User: The most distinctive feature of this site is an aromatic one: a phenylalanine on a strand, with other greasy residues beside it and lysines around the edge. The target is translation initiation factor IF-3 from Malacoplasma, possibly just one domain of it, and the binder is a 65-residue minibinder.
Target sequence: MKNKFVLNEDIREKTLLVIDEKGNKLGTMSKDEALELAKQKDLDLVLFSSGDLPTAKIIDYGKFIYESKKKNKESKKNQVQVKNKEIKVKPVIGTHDLNVRVENAKKWLDSGYRIRFVVLAYGRIGTKTDQIFEVYEKFISLVGDKAIVQSPLKKASGVQYESFLIPNNKK
Starting binder: SNNMTIKELKEELARLAEELKRKSDDEDHIPMVYFAFELLEDFGEDTDPQVIRDLIKQLEEMLAQ

Predicted structure:
Amino acid sequence: MKNKFVLNEDIREKTLLVIDEKGNKLGTMSKDEALELAKQKDLDLVLFSSGDLPTAKIIDYGKFIYESKKKNKESKKNQVQVKNKEIKVKPVIGTHDLNVRVENAKKWLDSGYRIRFVVLAYGRIGTKTDQIFEVYEKFISLVGDKAIVQSPLKKASGVQYESFLIPNNKK
Amino acid sequence: SNNMTIKELKEELARLAEELKRKSDDEDHIPMVYFAFELLEDFGEDTDPQVIRDLIKQLEEMLAQ
Repeated sequence: MKNKFVLNEDIREKTLLVIDEKGNKLGTMSKDEALELAKQKDLDLVLFSSGDLPTAKIIDYGKFIYESKKKNKESKKNQVQVKNKEIKVKPVIGTHDLNVRVENAKKWLDSGYRIRFVVLAYGRIGTKTDQIFEVYEKFISLVGDKAIVQSPLKKASGVQYESFLIPNNKK
Repeated sequence: SNNMTIKELKEELARLAEELKRKSDDEDHIPMVYFAFELLEDFGEDTDPQVIRDLIKQLEEMLAQ
């Protein structure tokens, strides 16, 4: 498979829409103007779309390639090693019981587990929908930065809502 | 579709990038995945929708490989 990026002088398009390293949209300019801007910042000009609007970003290409591969390796390591734990709650769970489940979730996330968080929606679903999402939001808030939401809360079966959380491995 | 909002276009781009990340068995596609994630932070309501549509098409073509 070929690398889809075309850099600097290898860019064939004469006119480019340019985004700078900070995300500012600099508008349409010539390739030569874009290259000079990148050179002034000691960065690269990277073509990322060659369709109807050829578009390039100014960025440190080597650093970006290295960091993206590193991030991906760390992400796949976590997926491959993921062991699952399940936490089931009712929407009207008491504060003490919810805190117990939060502390368990934190311990499991620290140990590399993925959490399947389940809200059991027995009875009249229409009258309990707000409570279902309320308990979920409270749980997420209490778990804090230890988790990344892999899948937001959604209906999984007739009476179950589920969300998946994975460890946040950022320092 | 051509009538998607910026928000809808960004959501589709994110979905495709996540799918490409899951399906990549080698590292050739990974830089484009993470580049798309970074660009999603750059794209806003003032972004020409065609820029996002072109990137979506590129990711769709990569997924078809």
Which residue is that phenylalanine, and how does the binder meet it?

Model: It is target F48. Binder F35, in helix 2, packs against it and also against target F5, V46, K57, I59 and F64. Binder L39 and L55 touch F48 too. At the rim, binder D42 and D46 form salt bridges with target K57 and K25, and binder E27 does the same with target K69. All of this is computed: the structures are models, and each verdict on binding is a prediction drawn from them, not a measurement.

User: Take F35I + D42Y, both in helix 2. Does this mutant hurt or help binding?

Model: It is predicted to hurt, so the baseline stays as it is. I35 keeps only target F48 and F64 of the six residues F35 touched. Y42 keeps its backbone hydrogen bond to target K25 but loses the salt bridge with K57. Binder E38 picks up a salt bridge with K57, yet the mutant still ranks lower. A likely reason is that isoleucine is too small to cover what the phenylalanine ring covered, though the two mutations can't be separated here.

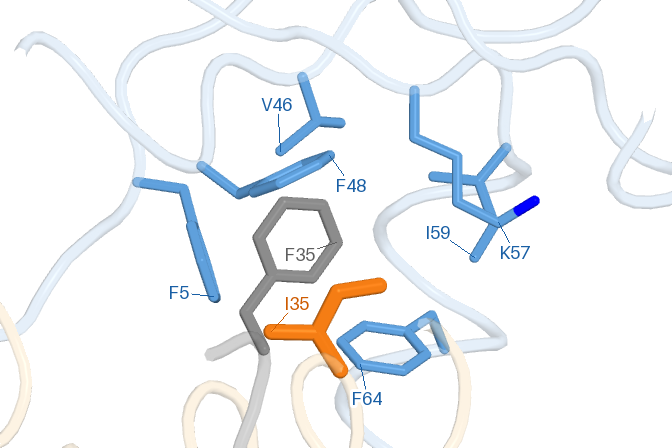
F35I at target F5, V46, F48, K57, I59 and F64, with the old side chain gray, the new one orange and the target's residues blue. Each close-up shows one of several predicted models, with close polar atoms joined by dashes; only those that persist from model to model count as bonds in the text.

User: What change in predicted affinity results from D28N, near the start of helix 2?

Model: Predicted affinity holds about steady, and the mutation isn't carried forward. D28 packs on target M1; N28 moves to target N3, packing on it and hydrogen-bonding through its backbone. Elsewhere, the Q58 side chain gains a hydrogen bond to the backbone of F48, while E27 no longer packs on K69. These gains and losses may simply offset each other.

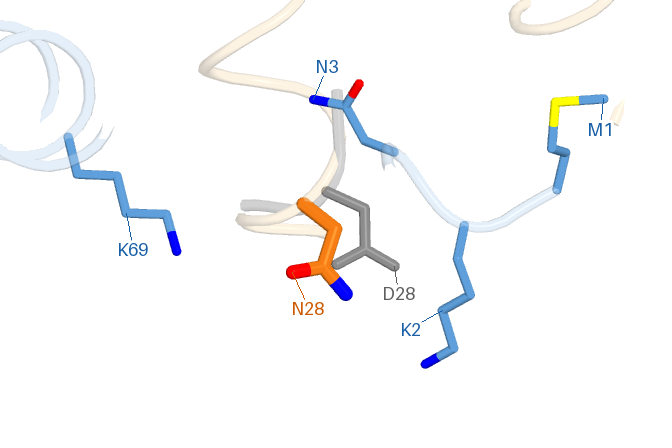
D28N near target M1, K2, N3 and K69.

User: I'm planning to introduce H29Q + Y34K, again in helix 2. What happens to binding?

Model: Binding is predicted to decrease by a large margin, and the baseline is unchanged. Y34 lies across target F64, S68, K71 and N72, whereas H29 makes only slight contact with M1. The model can't place the mutant reliably, so there are no new contacts to read. One plausible factor is charge: K34 puts a positive side chain where an aromatic ring sat, close to a target lysine.

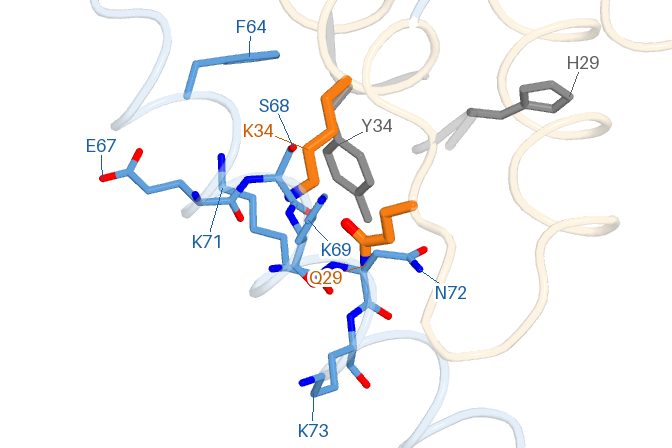
Y34K + H29Q, laid onto the earlier design's pose, near target F64, E67, S68, K69, K71, N72 and K73.

User: Does P31L, one turn before F35, hurt or help?

Model: It is predicted to help, and plainly, so P31L joins the baseline. The contacts don't explain why. P31 packs on target F5 and I65, and L31 keeps only I65. Binder S24 also loses a backbone hydrogen bond to K76, while E38 gains packing on F64. Leucine is at least a good hydrophobic match for I65.

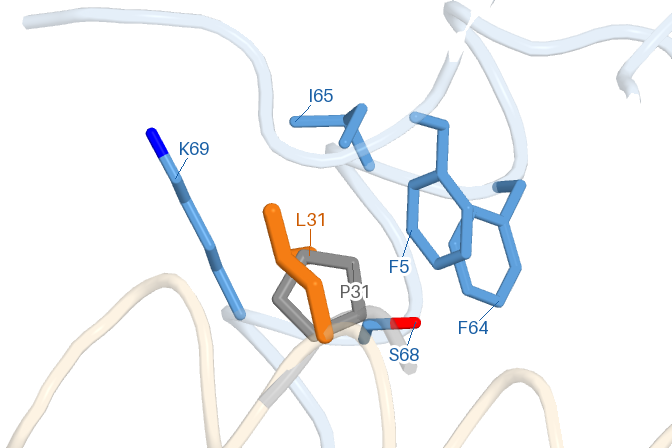
P31L near target F5, F64, I65, S68 and K69.

User: With L31 in place, describe the change in predicted affinity from I30L + D42Q.

Model: Predicted affinity falls, and the baseline keeps I30 and D42. L30 still packs on target N72, as I30 does. Q42 keeps the backbone hydrogen bond to K25 and packing on G23, but it loses I19 and has a hydrogen bond to K57 in place of the salt bridge. F35 also loses I59, and E38 loses F64. The missing negative charge opposite K57 may matter, but I30L came along with it.

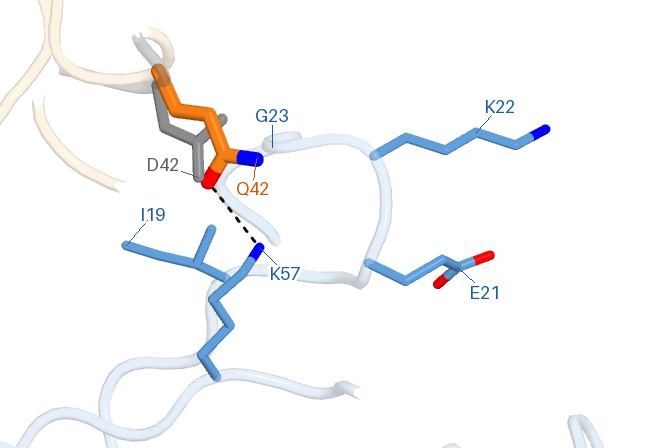
D42Q near target I19, E21, K22, G23 and K57, with the old binder laid onto the new pose.

User: I'm planning R22K in helix 1 together with M32F in helix 2. What happens to binding?

Model: Binding is predicted to stay about where it is, and neither mutation is kept. Position 22 has no steady contact with the target before or after, and both R and K are positively charged. M32 and F32 each pack on target F5, so one hydrophobic side chain seems to stand in for the other.

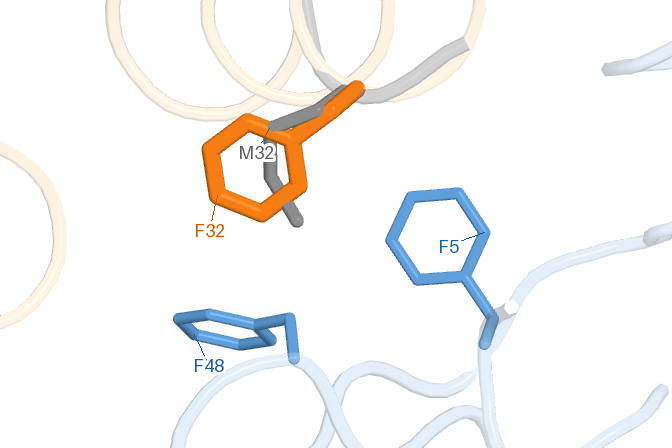
M32F near target F5 and F48, with the old binder laid onto the new pose.

User: Next is E38M + D48E, one in helix 2 and one in the loop before helix 3. Hurt or help?

Model: Help, according to the prediction, by a plain margin; both mutations enter the baseline. E38 packs only on target F64, while M38 reaches K57, I59 and F64. At position 48, D and E both pack on L53 and carry the same charge. The wider hydrophobic contact at M38 is the likelier source of the gain, but the pair was not split.

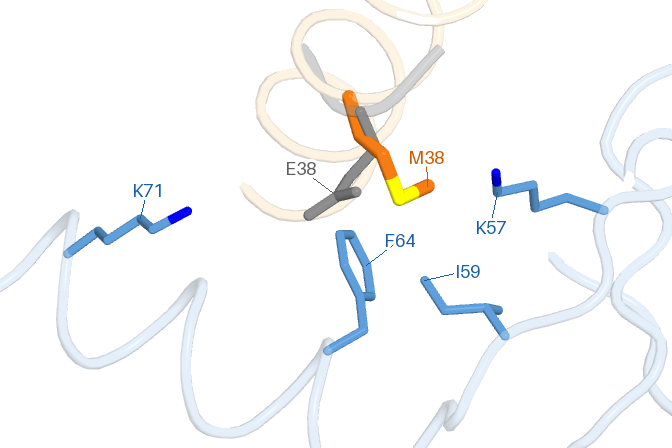
E38M near target K57, I59, F64 and K71.

User: What does F35Y + G44Q do to predicted affinity?

Model: Predicted affinity falls sharply, so the baseline holds. F35 now packs on target F5, V46, F48, K57 and F64. Y35 keeps F5, F48 and F64, and its side chain gains a hydrogen bond to the backbone of V46. G44 only grazes K25, and Q44 has no steady contact. Y34 loses F64 and D46 loses its packing on K25. The added hydroxyl may sit poorly among hydrophobic residues, though G44Q is mixed in.

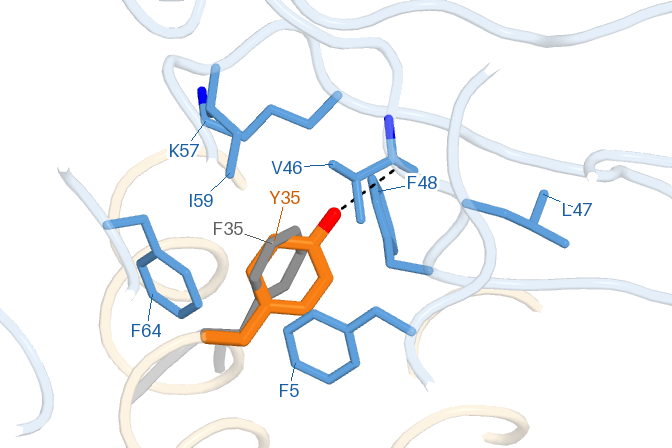
F35Y, from the mutant with G44Q, near target F5, V46, L47, F48, K57, I59 and F64.

User: Then F35Y alone. What happens to binding?

Model: Binding is again predicted to decrease by a large margin, so the tyrosine is costly without any help from G44Q. The baseline keeps F35. Y35 still packs on target F5, V46, F48 and F64, losing only K57, while Y34 loses F64. L31 gains F5 and Q50 gains L53. So short a list of losses hardly accounts for so large a drop; the polar hydroxyl in a greasy setting remains the simplest guess.

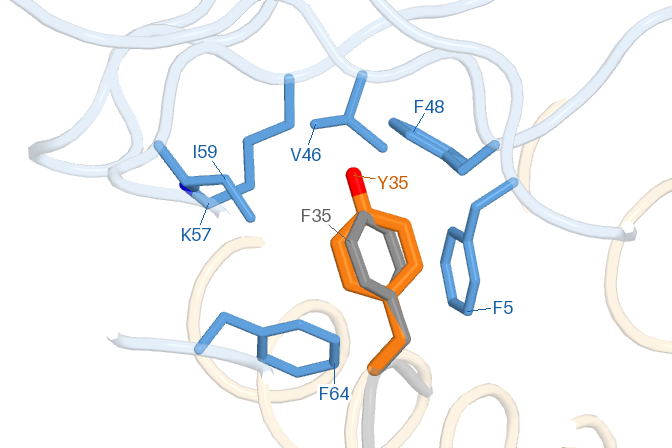
F35Y alone near target F5, V46, F48, K57, I59 and F64.

User: Does I30Y hurt or help?

Model: It is predicted to hurt, and I30 stays. Y30 packs on target K71 as well as N72, so it touches more than I30 does. But its neighbor Y34 gives up N72 and turns to E67, while L31 gains F64. The bulkier ring may be competing with Y34 for the same space.

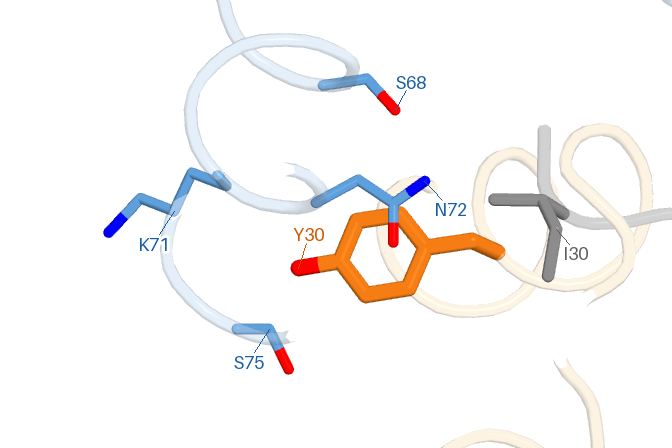
I30Y near target S68, K71, N72 and S75.

User: And the change in predicted affinity from E27L + Y34L?

Model: Predicted affinity falls, leaving the baseline alone. L27 still packs on target K69 but can't form the salt bridge E27 makes. L34 keeps F64, S68 and K71 and loses N72. Lost charge at 27 and a lost aromatic ring at 34 could each contribute, and this mutant can't apportion the blame.

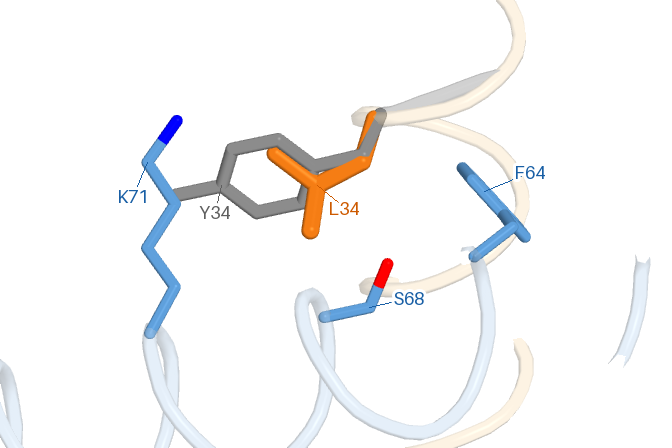
Y34L near target F64, S68 and K71, with the old binder laid onto the new pose.

User: I'm planning M32I + F35V. What happens to binding?

Model: Binding is predicted to decrease greatly, and the baseline stands. M32 packs on target F5, and F35 on F5, V46, F48, K57 and F64. The mutant has no reliable modeled placement, so its contacts can't be compared. Both new side chains are smaller, which probably leaves the aromatic site underfilled.

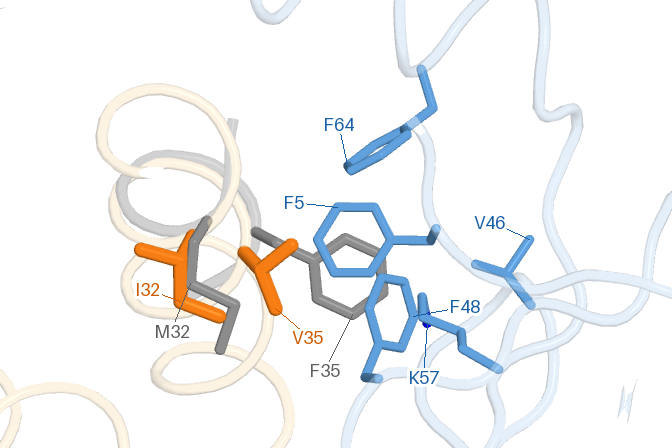
F35V + M32I near target F5, V46, F48, K57 and F64.

User: D25Q in the first loop plus V51Y in helix 3: hurt or help?

Model: Hurt, and badly, by the prediction; neither is adopted. D25 just grazes target K76, and Q25 has no steady contact. V51 packs on F48 and T55, but Y51 shifts to L17 and L53. D42 loses I19, D46 its packing on K25, and E48 loses L53. Tyrosine's size may push this edge out of register, although D25Q is also present.

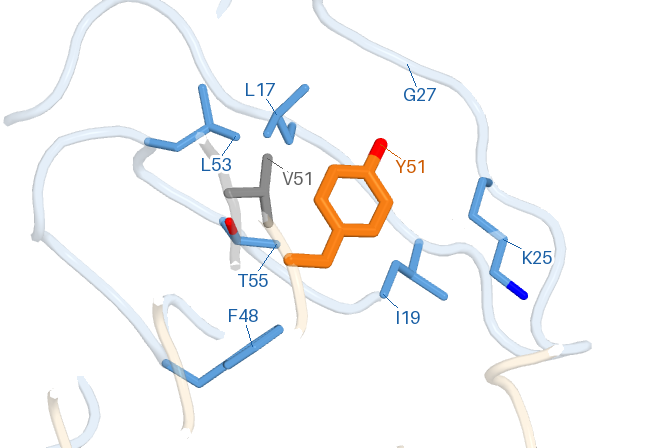
V51Y near target L17, I19, K25, G27, F48, L53 and T55.

User: Describe the change in predicted affinity from K21E + Y34L.

Model: Predicted affinity falls steeply, and the baseline is untouched. K21, in helix 1, barely meets target N72 and S75; E21 forms a salt bridge with K71. L34 again keeps F64, S68 and K71 without N72, and L31 gains F5 and F64. The whole binder shifts on the target, so the new salt bridge evidently doesn't make up for the rest. Which mutation drives the shift is unclear.

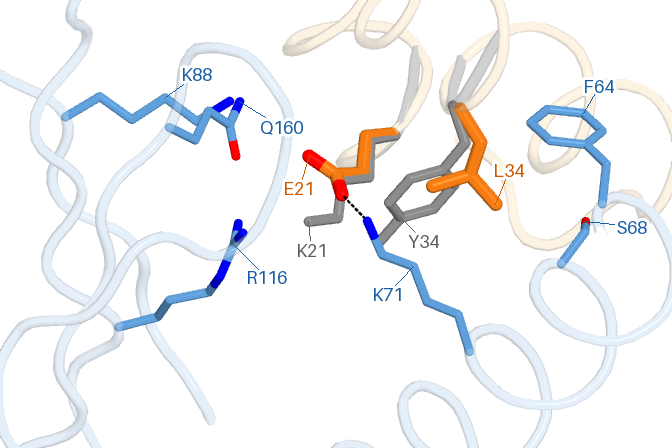
Y34L + K21E near target F64, S68, K71, K88, R116 and Q160, with the old binder laid onto the new pose.

User: I'm planning F35Q + V51T. What happens to binding?

Model: Binding is predicted to decrease by a large margin, so F35 and V51 remain. Between them they cover target F5, V46, F48, T55, K57 and F64. No trustworthy pose comes out for the mutant. Both replacements are more polar, a poor match for a largely hydrophobic patch.

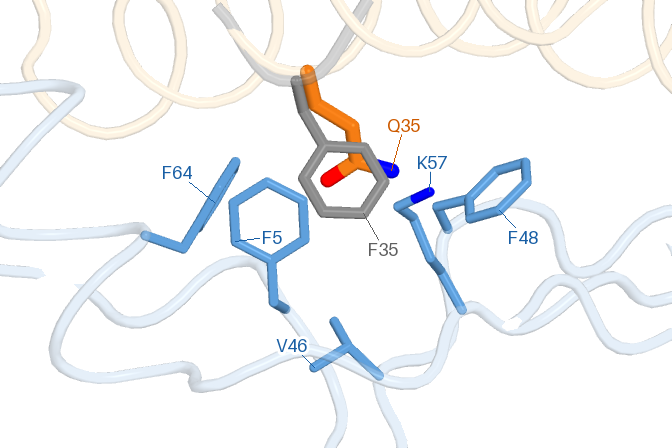
F35Q near target F5, V46, F48, K57 and F64.

User: Does L39A, in helix 2, hurt or help?

Model: It is predicted to hurt, and L39 stays. A39 still packs on target F48, and M38 joins it there, while L31 gains F5. However, F35 loses K57, and D42 loses both G23 and its backbone hydrogen bond to K25. The smaller side chain probably fills less space and lets its neighbors settle differently.

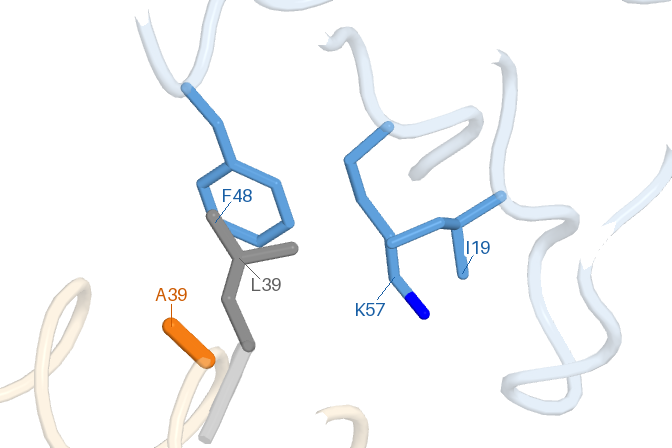
L39A near target I19, F48 and K57.

User: So which design ends up on top?

Model: The baseline carrying P31L, E38M and D48E, predicted to bind far better than the start.
Final binder: SNNMTIKELKEELARLAEELKRKSDDEDHILMVYFAFMLLEDFGEDTEPQVIRDLIKQLEEMLAQ

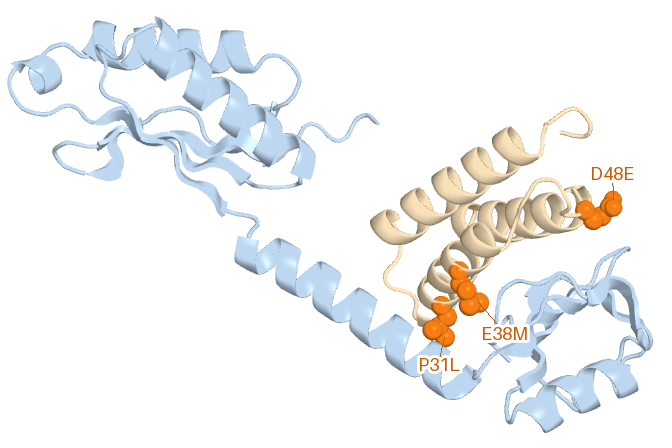
The whole final complex, target pale blue and binder pale orange, with the changed side chains L31, M38 and E48 as orange spheres.

User: What does this target want from a binder?

Model: The predictions favor a hydrophobic helix face with acids at its rim. Position 35 matters most clearly: it wants phenylalanine against target F5, V46, F48 and F64. Tyrosine fails there even alone, and isoleucine, valine and glutamine all appear in losing mutants. L39 should keep its bulk over F48. Position 31 favors leucine over proline beside I65, and M38 looks good across K57, I59 and F64, though it arrived with D48E. Position 32 seems to accept methionine or phenylalanine on F5.

At position 34, keep tyrosine over F64, S68, K71 and N72; lysine and leucine both lose, always with a partner mutation. Avoid tyrosine at 30, where it may crowd Y34. V51 is best left compact and hydrophobic, a tentative lesson since both of its replacements came in pairs.

Around the rim, target lysines call for negative charge: D42 for K57, E27 for K69 and D46 for K25. The evidence for the first two comes from paired mutations, and D46 was never changed. Above all, avoid shrinking the central aromatic side chain or making it polar.